The antibody Fv described here covered a strongly acidic surface of a prophage protein, where loops rich in glutamate lay beside aromatic and aliphatic side chains from neighbouring helices and strands. Every structure and every effect on binding reported below was predicted by computation rather than measured.

The target sequence was: MSTIIELHVERNEEGYWTHPDYSALFGDREVISQEEFQAWERKHGLESTITLLENDGDDEIRKRYFEDGETDISEWSPSKPNGEGWFIASIHDTEEGPVCVWLREARSNGE

The starting heavy and light chains were: VH: QVQLQESGPGLVKPSQTLSLTCSFSGFEVDLIFASTGWIRQPSGKGLEWLAYIFWFDPTRYNPSLKSRLTISKDTSKNQVSLKITSVTAADTAVYFCARHSLDEDDYWGQGTLVTVSS VL: DIQMTQSTSSLSASVGDRVTITCRASQRISRFLAWYQQKPGKAVKLLIYYTNKLQSGVPSRFSGSGSGTDYTLTISSLQQEDFATYFCQQRRGNPRTFGQGTKLEIK

Predicted structure:
Amino acid sequence: MSTIIELHVERNEEGYWTHPDYSALFGDREVISQEEFQAWERKHGLESTITLLENDGDDEIRKRYFEDGETDISEWSPSKPNGEGWFIASIHDTEEGPVCVWLREARSNGE
Amino acid sequence: QVQLQESGPGLVKPSQTLSLTCSFSGFEVDLIFASTGWIRQPSGKGLEWLAYIFWFDPTRYNPSLKSRLTISKDTSKNQVSLKITSVTAADTAVYFCARHSLDEDDYWGQGTLVTVSS
Amino acid sequence: DIQMTQSTSSLSASVGDRVTITCRASQRISRFLAWYQQKPGKAVKLLIYYTNKLQSGVPSRFSGSGSGTDYTLTISSLQQEDFATYFCQQRRGNPRTFGQGTKLEIK
Repeated sequence: MSTIIELHVERNEEGYWTHPDYSALFGDREVISQEEFQAWERKHGLESTITLLENDGDDEIRKRYFEDGETDISEWSPSKPNGEGWFIASIHDTEEGPVCVWLREARSNGE
Repeated sequence: QVQLQESGPGLVKPSQTLSLTCSFSGFEVDLIFASTGWIRQPSGKGLEWLAYIFWFDPTRYNPSLKSRLTISKDTSKNQVSLKITSVTAADTAVYFCARHSLDEDDYWGQGTLVTVSS
Repeated sequence: DIQMTQSTSSLSASVGDRVTITCRASQRISRFLAWYQQKPGKAVKLLIYYTNKLQSGVPSRFSGSGSGTDYTLTISSLQQEDFATYFCQQRRGNPRTFGQGTKLEIK
């Protein structure tokens, strides 16, 4: 049912990337409401989770970003969440530092 | 338009617990990749960051006050709350709630004065 | 804690003046520096984040610069509405500390 498919992740020179369909949801906005995001997820039959650099990667990468202020996160390989079918929707900055947003097809009820 | 409004007791006695509530209006409180936090300003002094809660639920507390602080979110009421236990005169300040994000507008409440006095 | 120092607590200036406010960190904050404006009885307003990125809706007469430990806010042509107290804030470490403020007053 999802019209949003996994794409090849082509991180830029500093290691950031956003899926075009994910980018289209946010448009020029950095933030949207949880209700809007969940409606988009339901429309496309998706569920999501995130990985934060603050809680992921090795200590050296975290120190370079959070202590030294280096924005280059190309050496960060975000840990895939538990379970099958996860694909990357975005690797971008937030107030809590870089996040990796993961999507997968949501499970159908009663199947 | 988007507004945040603090609600608090005005006057609190020493040793009591101070409870503050931040109410959102003009849009949904639960924003993806934003945080809501509490800042205070004693009279004639600078701003002191206290705590915040990120949308994906890591909370952060000012380490000097951490043992006395609890921040929580109630999405059904469009509110974020702060509790400060065992207050003293040093906790007298104007308390602000604020919504922060990396690249978009900050939203701040007007502040609510809390006085700790016997 | 990372301490933020605004060496000038009060500045007097006239409408049309170019004003510079400085902020120094006790250690490198790697450009994670924001500037806020506060008027009496009003909400605090973000002006600039990440040293030099102007917040949406903030007039272009406001600008920021700096690196390492030394940062500045500049108002290129002061307007009547710009008389306020200005705070820097580091967003590099926990807690996210503020400078003590610089009050900009009418000469």

Residues were numbered sequentially along each chain, not by an antibody scheme, and those marked heavy or light belong to the binder. Each variant was compared with its parent, the best design up to that point.

With heavy Phe54→Asn, in CDR-H2, predicted affinity rose sharply. The starting design could not be placed reliably on the target, whereas heavy Asn54 lay against target Glu96 and hydrogen-bonded to it. An amide can donate to a carboxylate, which may have helped settle this particular background. The variant became the parent.

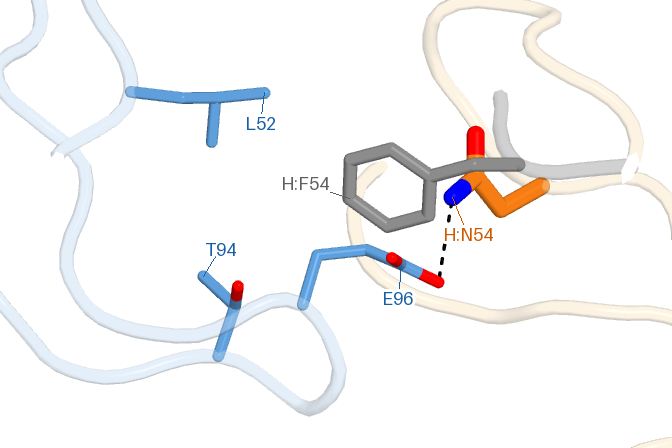
Heavy Phe54→Asn is shown near target Leu52, Thr94 and Glu96, with the old side chain gray, the new one orange and target residues blue. Each close-up shows one of several predicted models, with close polar atoms joined by dashes; some don't hold up in repeat predictions, and the text doesn't count them.

Heavy Phe33→Asn, in CDR-H1, brought a large predicted loss. The ring had rested against target Phe26, His92 and Thr94, and without it no dependable binding mode emerged. This parent apparently relied on that packing.

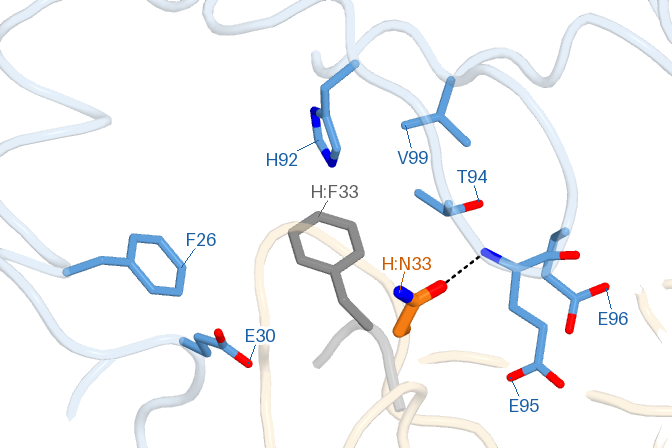
Heavy Phe33→Asn is shown with target Phe26, Glu30, His92 and Thr94.

Computed binding went down with heavy Phe56→Gly. The CDR-H2 phenylalanine had covered target Ile50 and Leu52, while the glycine only grazed target Asn55 in a differently docked complex. Loss of hydrophobic contact was a likely cause.

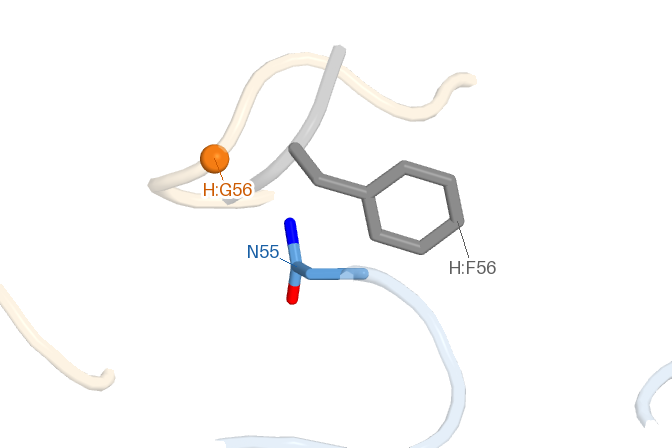
Heavy Phe56→Gly appears near target Asn55, with the parent laid onto the variant's pose.

The heavy Phe27→Arg variant was predicted to bind far worse, and its placement became uncertain. This CDR-H1 ring had made no persistent contact with the target, so the contacts did not explain the result; it may have supported the loop's fold.

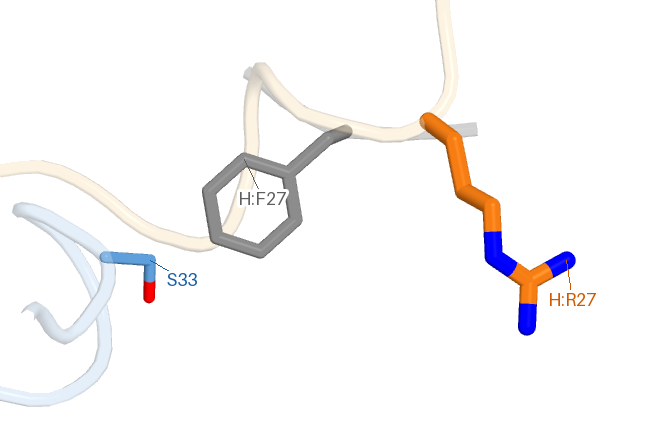
Heavy Phe27→Arg is drawn beside target Ser33.

Predicted affinity fell steeply with heavy Trp55→Met, in CDR-H2. The indole had leaned on target Ile50, and the variant had no well-defined orientation. A thin, flexible methionine probably could not replace so broad and rigid a surface.

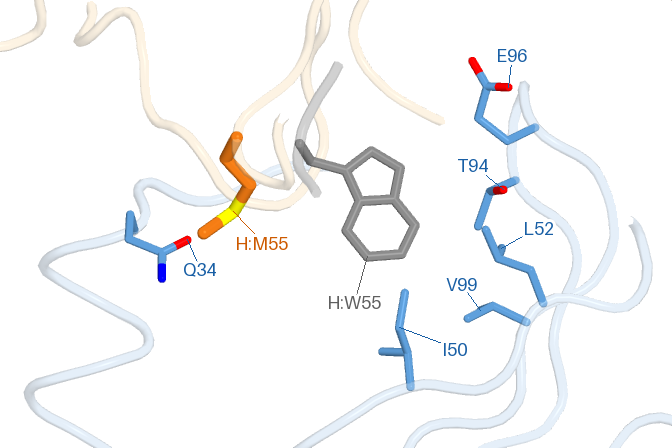
Heavy Trp55→Met, laid onto the parent's pose, is shown with target Gln34, Ile50 and Leu52.

Heavy Leu31→Glu and heavy Arg60→Trp together gave a large predicted loss and no credible complex. In CDR-H1 the leucine had touched target Val31, and in CDR-H2 the arginine had formed salt bridges with target Glu54 and Glu96. Both substitutions made the binder more negative against an acidic surface, but their effects could not be separated.

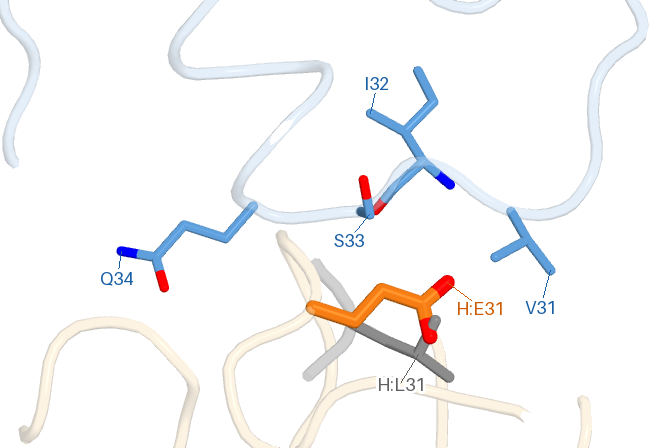
Heavy Leu31→Glu is shown along target Val31 to Gln34.

With heavy Phe27→Trp, computed binding went far down and the docking became unreliable. No steady target contact at this position accounted for the loss. Since arginine had also fared badly, the loop may have required phenylalanine's particular size and shape.

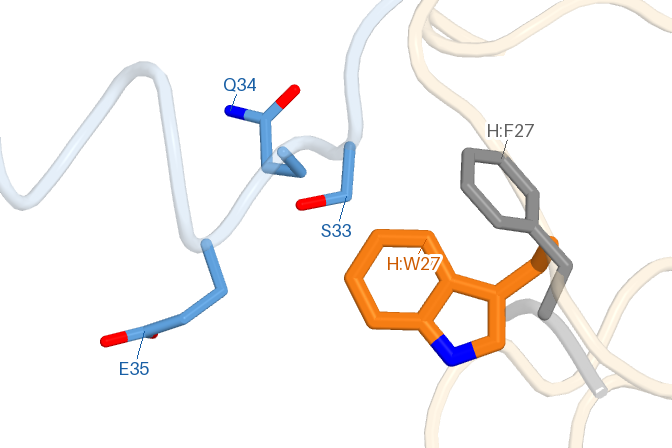
Heavy Phe27→Trp, laid onto the parent's pose, appears with target Ser33, Gln34 and Glu35.

Light Arg92→Tyr, in CDR-L3, was predicted to bind much worse. The arginine had formed a salt bridge with target Asp93, hydrogen-bonded to target Tyr65 and the Glu70 backbone, and lain against target Tyr65 and Thr71. Neutral tyrosine presumably could not sustain this network, and the variant found no settled position.

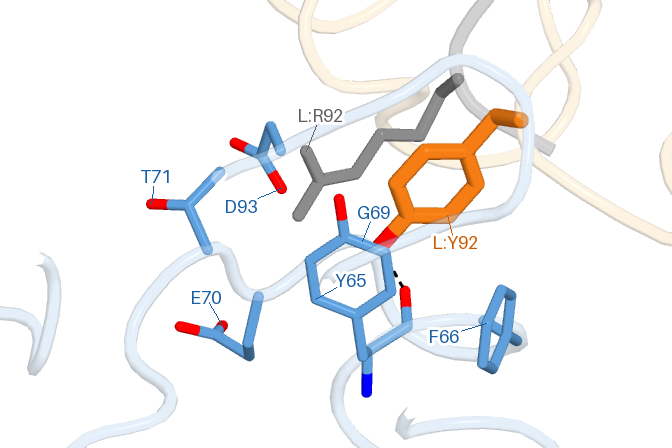
Light Arg92→Tyr is drawn among target Tyr65, Glu70, Thr71 and Asp93.

At the adjacent position, light Gly93→Arg produced a predicted gain. Glycine had made no lasting contact, but arginine reached target Phe66 and Glu95 and hydrogen-bonded to the Phe66 backbone. Heavy His100 also came against target Glu95, and light Gln27 bonded to the backbone of target Gly69. A long, positive side chain plausibly suited this aromatic and acidic patch, and it was carried forward.

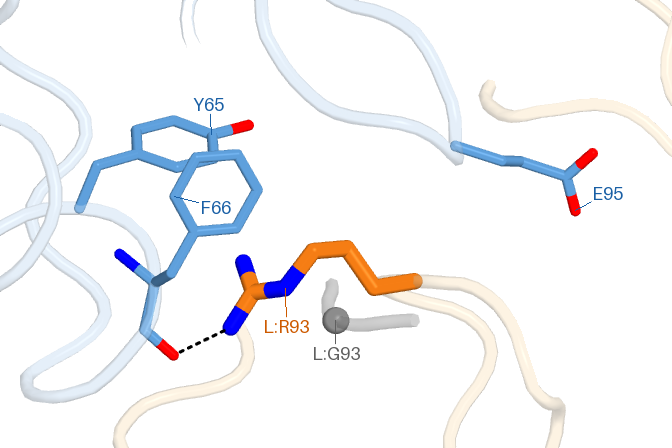
Light Gly93→Arg is shown with target Tyr65, Phe66 and Glu95.

When heavy Phe33→Asn was made in this new parent, predicted affinity fell sharply. The ring had contacted target Phe26 and His92, and its removal again left the complex unresolved. Light Arg93 evidently did not compensate.

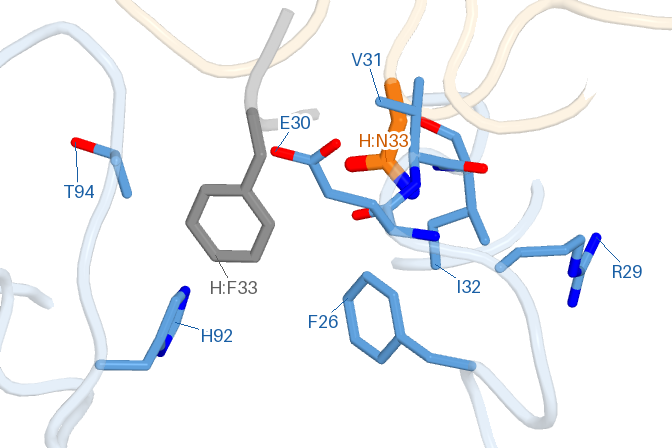
Heavy Phe33→Asn, laid onto the parent's pose, is drawn with target Phe26, Glu30 and His92.

Heavy Ser35→Val, in CDR-H1, caused a large predicted loss. The serine had hydrogen-bonded to target Glu95, whereas valine, lacking a hydroxyl, merely brushed target Glu96. Heavy His100, Leu102 and Glu104 lost contacts with target Glu95, Asp93 and Val31, respectively, suggesting that the disturbance spread into CDR-H3.

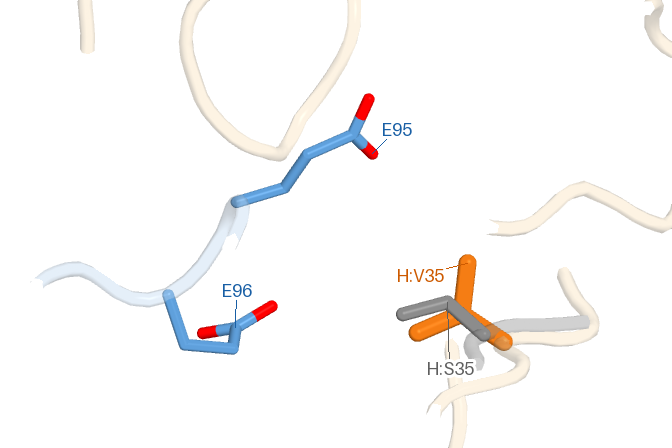
Heavy Ser35→Val appears beside target Glu95 and Glu96.

Computed binding dropped steeply with heavy Ser101→Pro, in CDR-H3. Serine had hydrogen-bonded to target Glu30, and the variant could not be docked with confidence. Proline removed the donor and may also have distorted the loop.

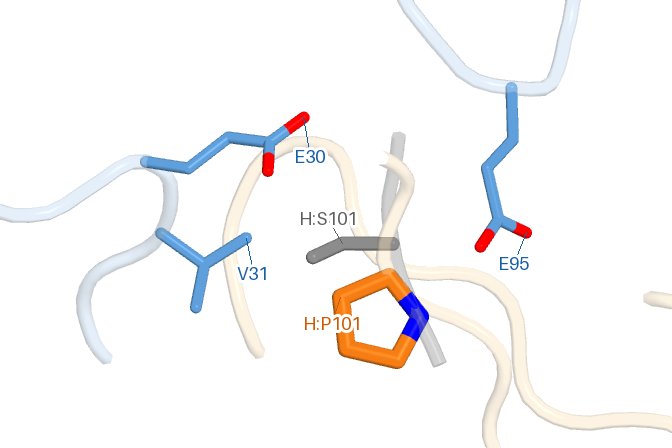
Heavy Ser101→Pro is shown with target Glu30, Val31 and Glu95.

The variant combining heavy Glu28→Pro with heavy Phe33→Asn was predicted to bind better, and it became the parent. Proline touched target Ser33 as glutamate had, although heavy Leu31 lost its contact there. Heavy Asn33 exchanged the ring's packing for contact with target Glu30 and hydrogen bonds to the Glu30 backbone and target His92. Asparagine alone had fared badly in the same parent, so proline appeared to make it acceptable, perhaps by stiffening CDR-H1 or removing a negative charge. Proline was not tested alone.

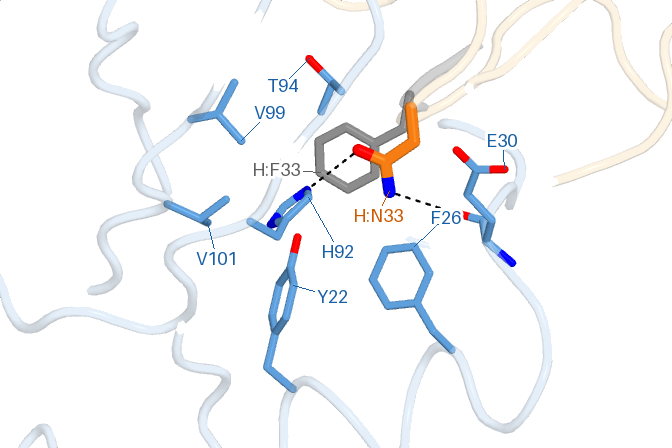
Heavy Phe33→Asn is drawn among target Tyr22, Phe26, Glu30 and His92.

Heavy His100→Leu with light Asn94→Tyr lowered predicted affinity greatly. The CDR-H3 histidine had hydrogen-bonded to target Glu95, which leucine scarcely reached. In CDR-L3, tyrosine still lay against target Glu95 and Glu96 but lacked asparagine's backbone bond to the former and hydrogen bond to the latter. Heavy Glu104 also lost its bond to target Val31. Either substitution could have deprived the acidic loop of needed partners.

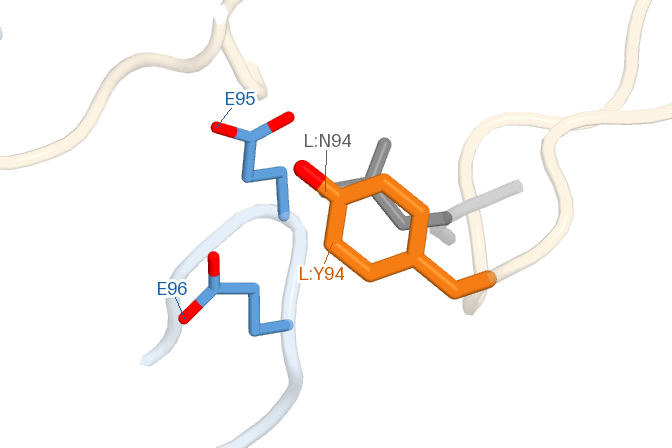
Light Asn94→Tyr appears with target Glu95 and Glu96.

Pairing heavy Leu102→Pro with light Asn94→Ser led to a large predicted loss. Serine preserved asparagine's hydrogen bonds, though not its packing against target Glu96. Proline, which has no backbone NH, gave up leucine's main-chain bond to target Glu30 and its contact with target Asp93 and Thr94. Heavy Asn33 and Ser35 also lost their bonds to target His92 and Glu95. The proline seemed the likelier cause, but was not isolated.

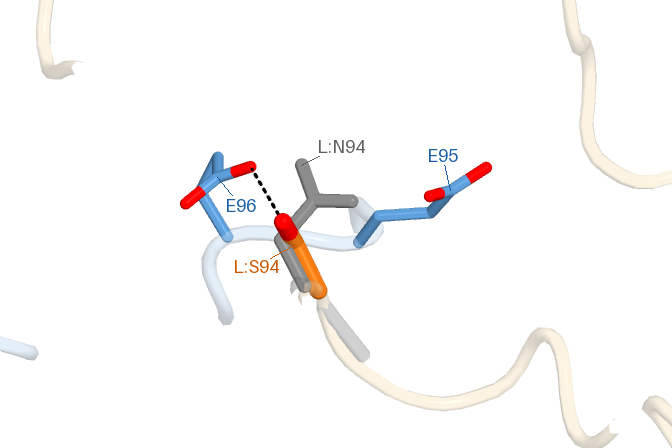
Light Asn94→Ser is shown beside target Glu95 and Glu96.

Heavy Ser101→Tyr sent computed binding far down. The ring rested on target Glu30 and Val31 without serine's hydrogen bond to Glu30. Heavy Leu102 gained a backbone bond to target Glu95, but heavy Asn33 and Ser35 lost hydrogen bonds, and heavy Asp57 approached the like-charged target Glu96. Taken with the proline result, this suggested a need for a small donor.

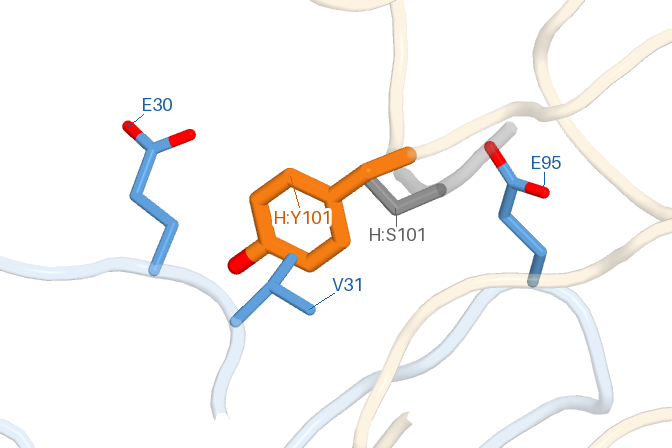
Heavy Ser101→Tyr is drawn with target Glu30, Val31 and Glu95.

Predicted affinity rose with heavy Asn54→Phe, which restored the starting residue and was kept. The ring gave up the hydrogen bond to target Glu96 but lay across both target Thr94 and Glu96, while heavy Phe56 lost contact with the latter. The preference here had therefore reversed. Broader packing may have become worthwhile once the intervening substitutions helped hold the binder in place.

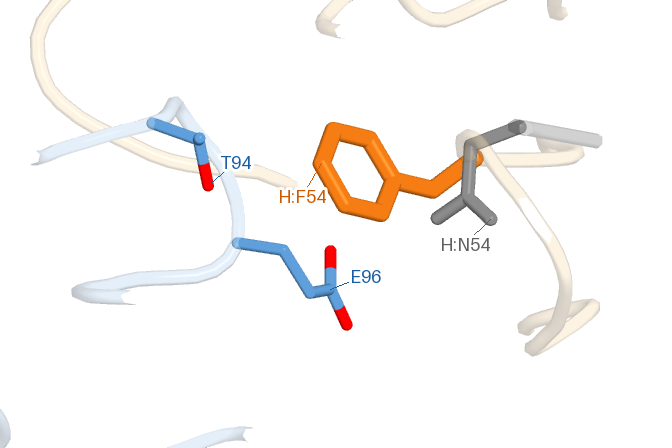
Heavy Asn54→Phe appears beside target Thr94 and Glu96.

The light Arg93→His variant was predicted to bind worse. Histidine touched target Tyr65 and Phe66 but lacked arginine's bond to the Phe66 backbone. Heavy His100 no longer packed against target Glu95, and light Gln27 lost its bond to target Gly69. The shorter, largely neutral side chain probably lacked the necessary reach or charge.

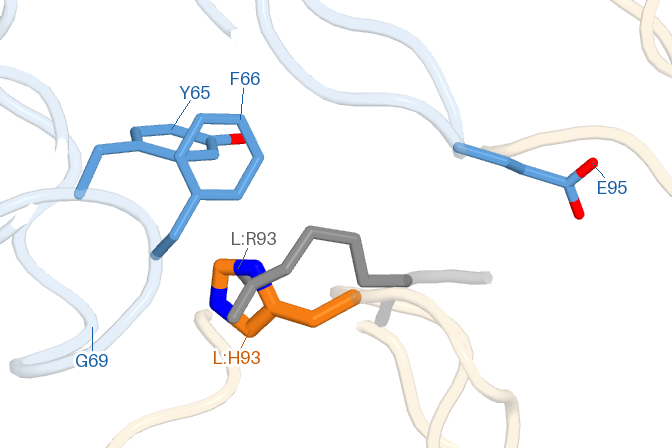
Light Arg93→His is shown with target Tyr65, Phe66, Gly69 and Glu95.

The best design overall carried heavy Glu28→Pro, heavy Phe33→Asn and light Gly93→Arg. It was predicted to bind far better than the start, through a confidently modelled interface.

Its sequence was: VH: QVQLQESGPGLVKPSQTLSLTCSFSGFPVDLINASTGWIRQPSGKGLEWLAYIFWFDPTRYNPSLKSRLTISKDTSKNQVSLKITSVTAADTAVYFCARHSLDEDDYWGQGTLVTVSS VL: DIQMTQSTSSLSASVGDRVTITCRASQRISRFLAWYQQKPGKAVKLLIYYTNKLQSGVPSRFSGSGSGTDYTLTISSLQQEDFATYFCQQRRRNPRTFGQGTKLEIK

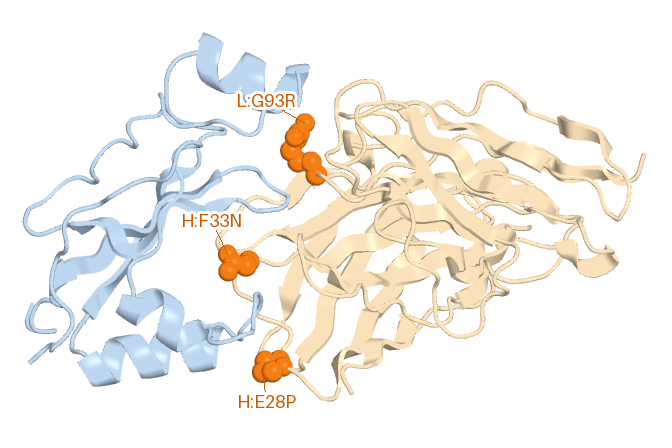
The whole final complex is shown with the target pale blue, the binder pale orange and side chains that differ from the start as orange spheres.

Taken together, the predictions favored a binder that met the acidic loops with positive charge and well-fitted hydrogen-bond donors. Heavy Arg60 paired with target Glu54 and Glu96, light Arg92 with target Asp93, and light Arg96 with target Glu95, while light Arg93 reached the target Phe66 backbone. Compact polar residues were preferred at heavy Ser35, heavy His100 and light Asn94, around target Glu95 and Glu96, and at heavy Ser101, which held target Glu30 alongside the CDR-H3 backbone. Large aromatics were favored at heavy Trp55 and Phe56, over target Ile50, as was phenylalanine at heavy position 27.

The predictions disfavored removing the tested arginines, shrinking the rings over target Ile50, replacing compact donors with hydrophobic or bulky groups, and placing proline in CDR-H3 beside target Glu30. Some preferences depended on context: heavy Asn33 was favored only with heavy Pro28, and heavy Phe54 only once the other retained substitutions were present.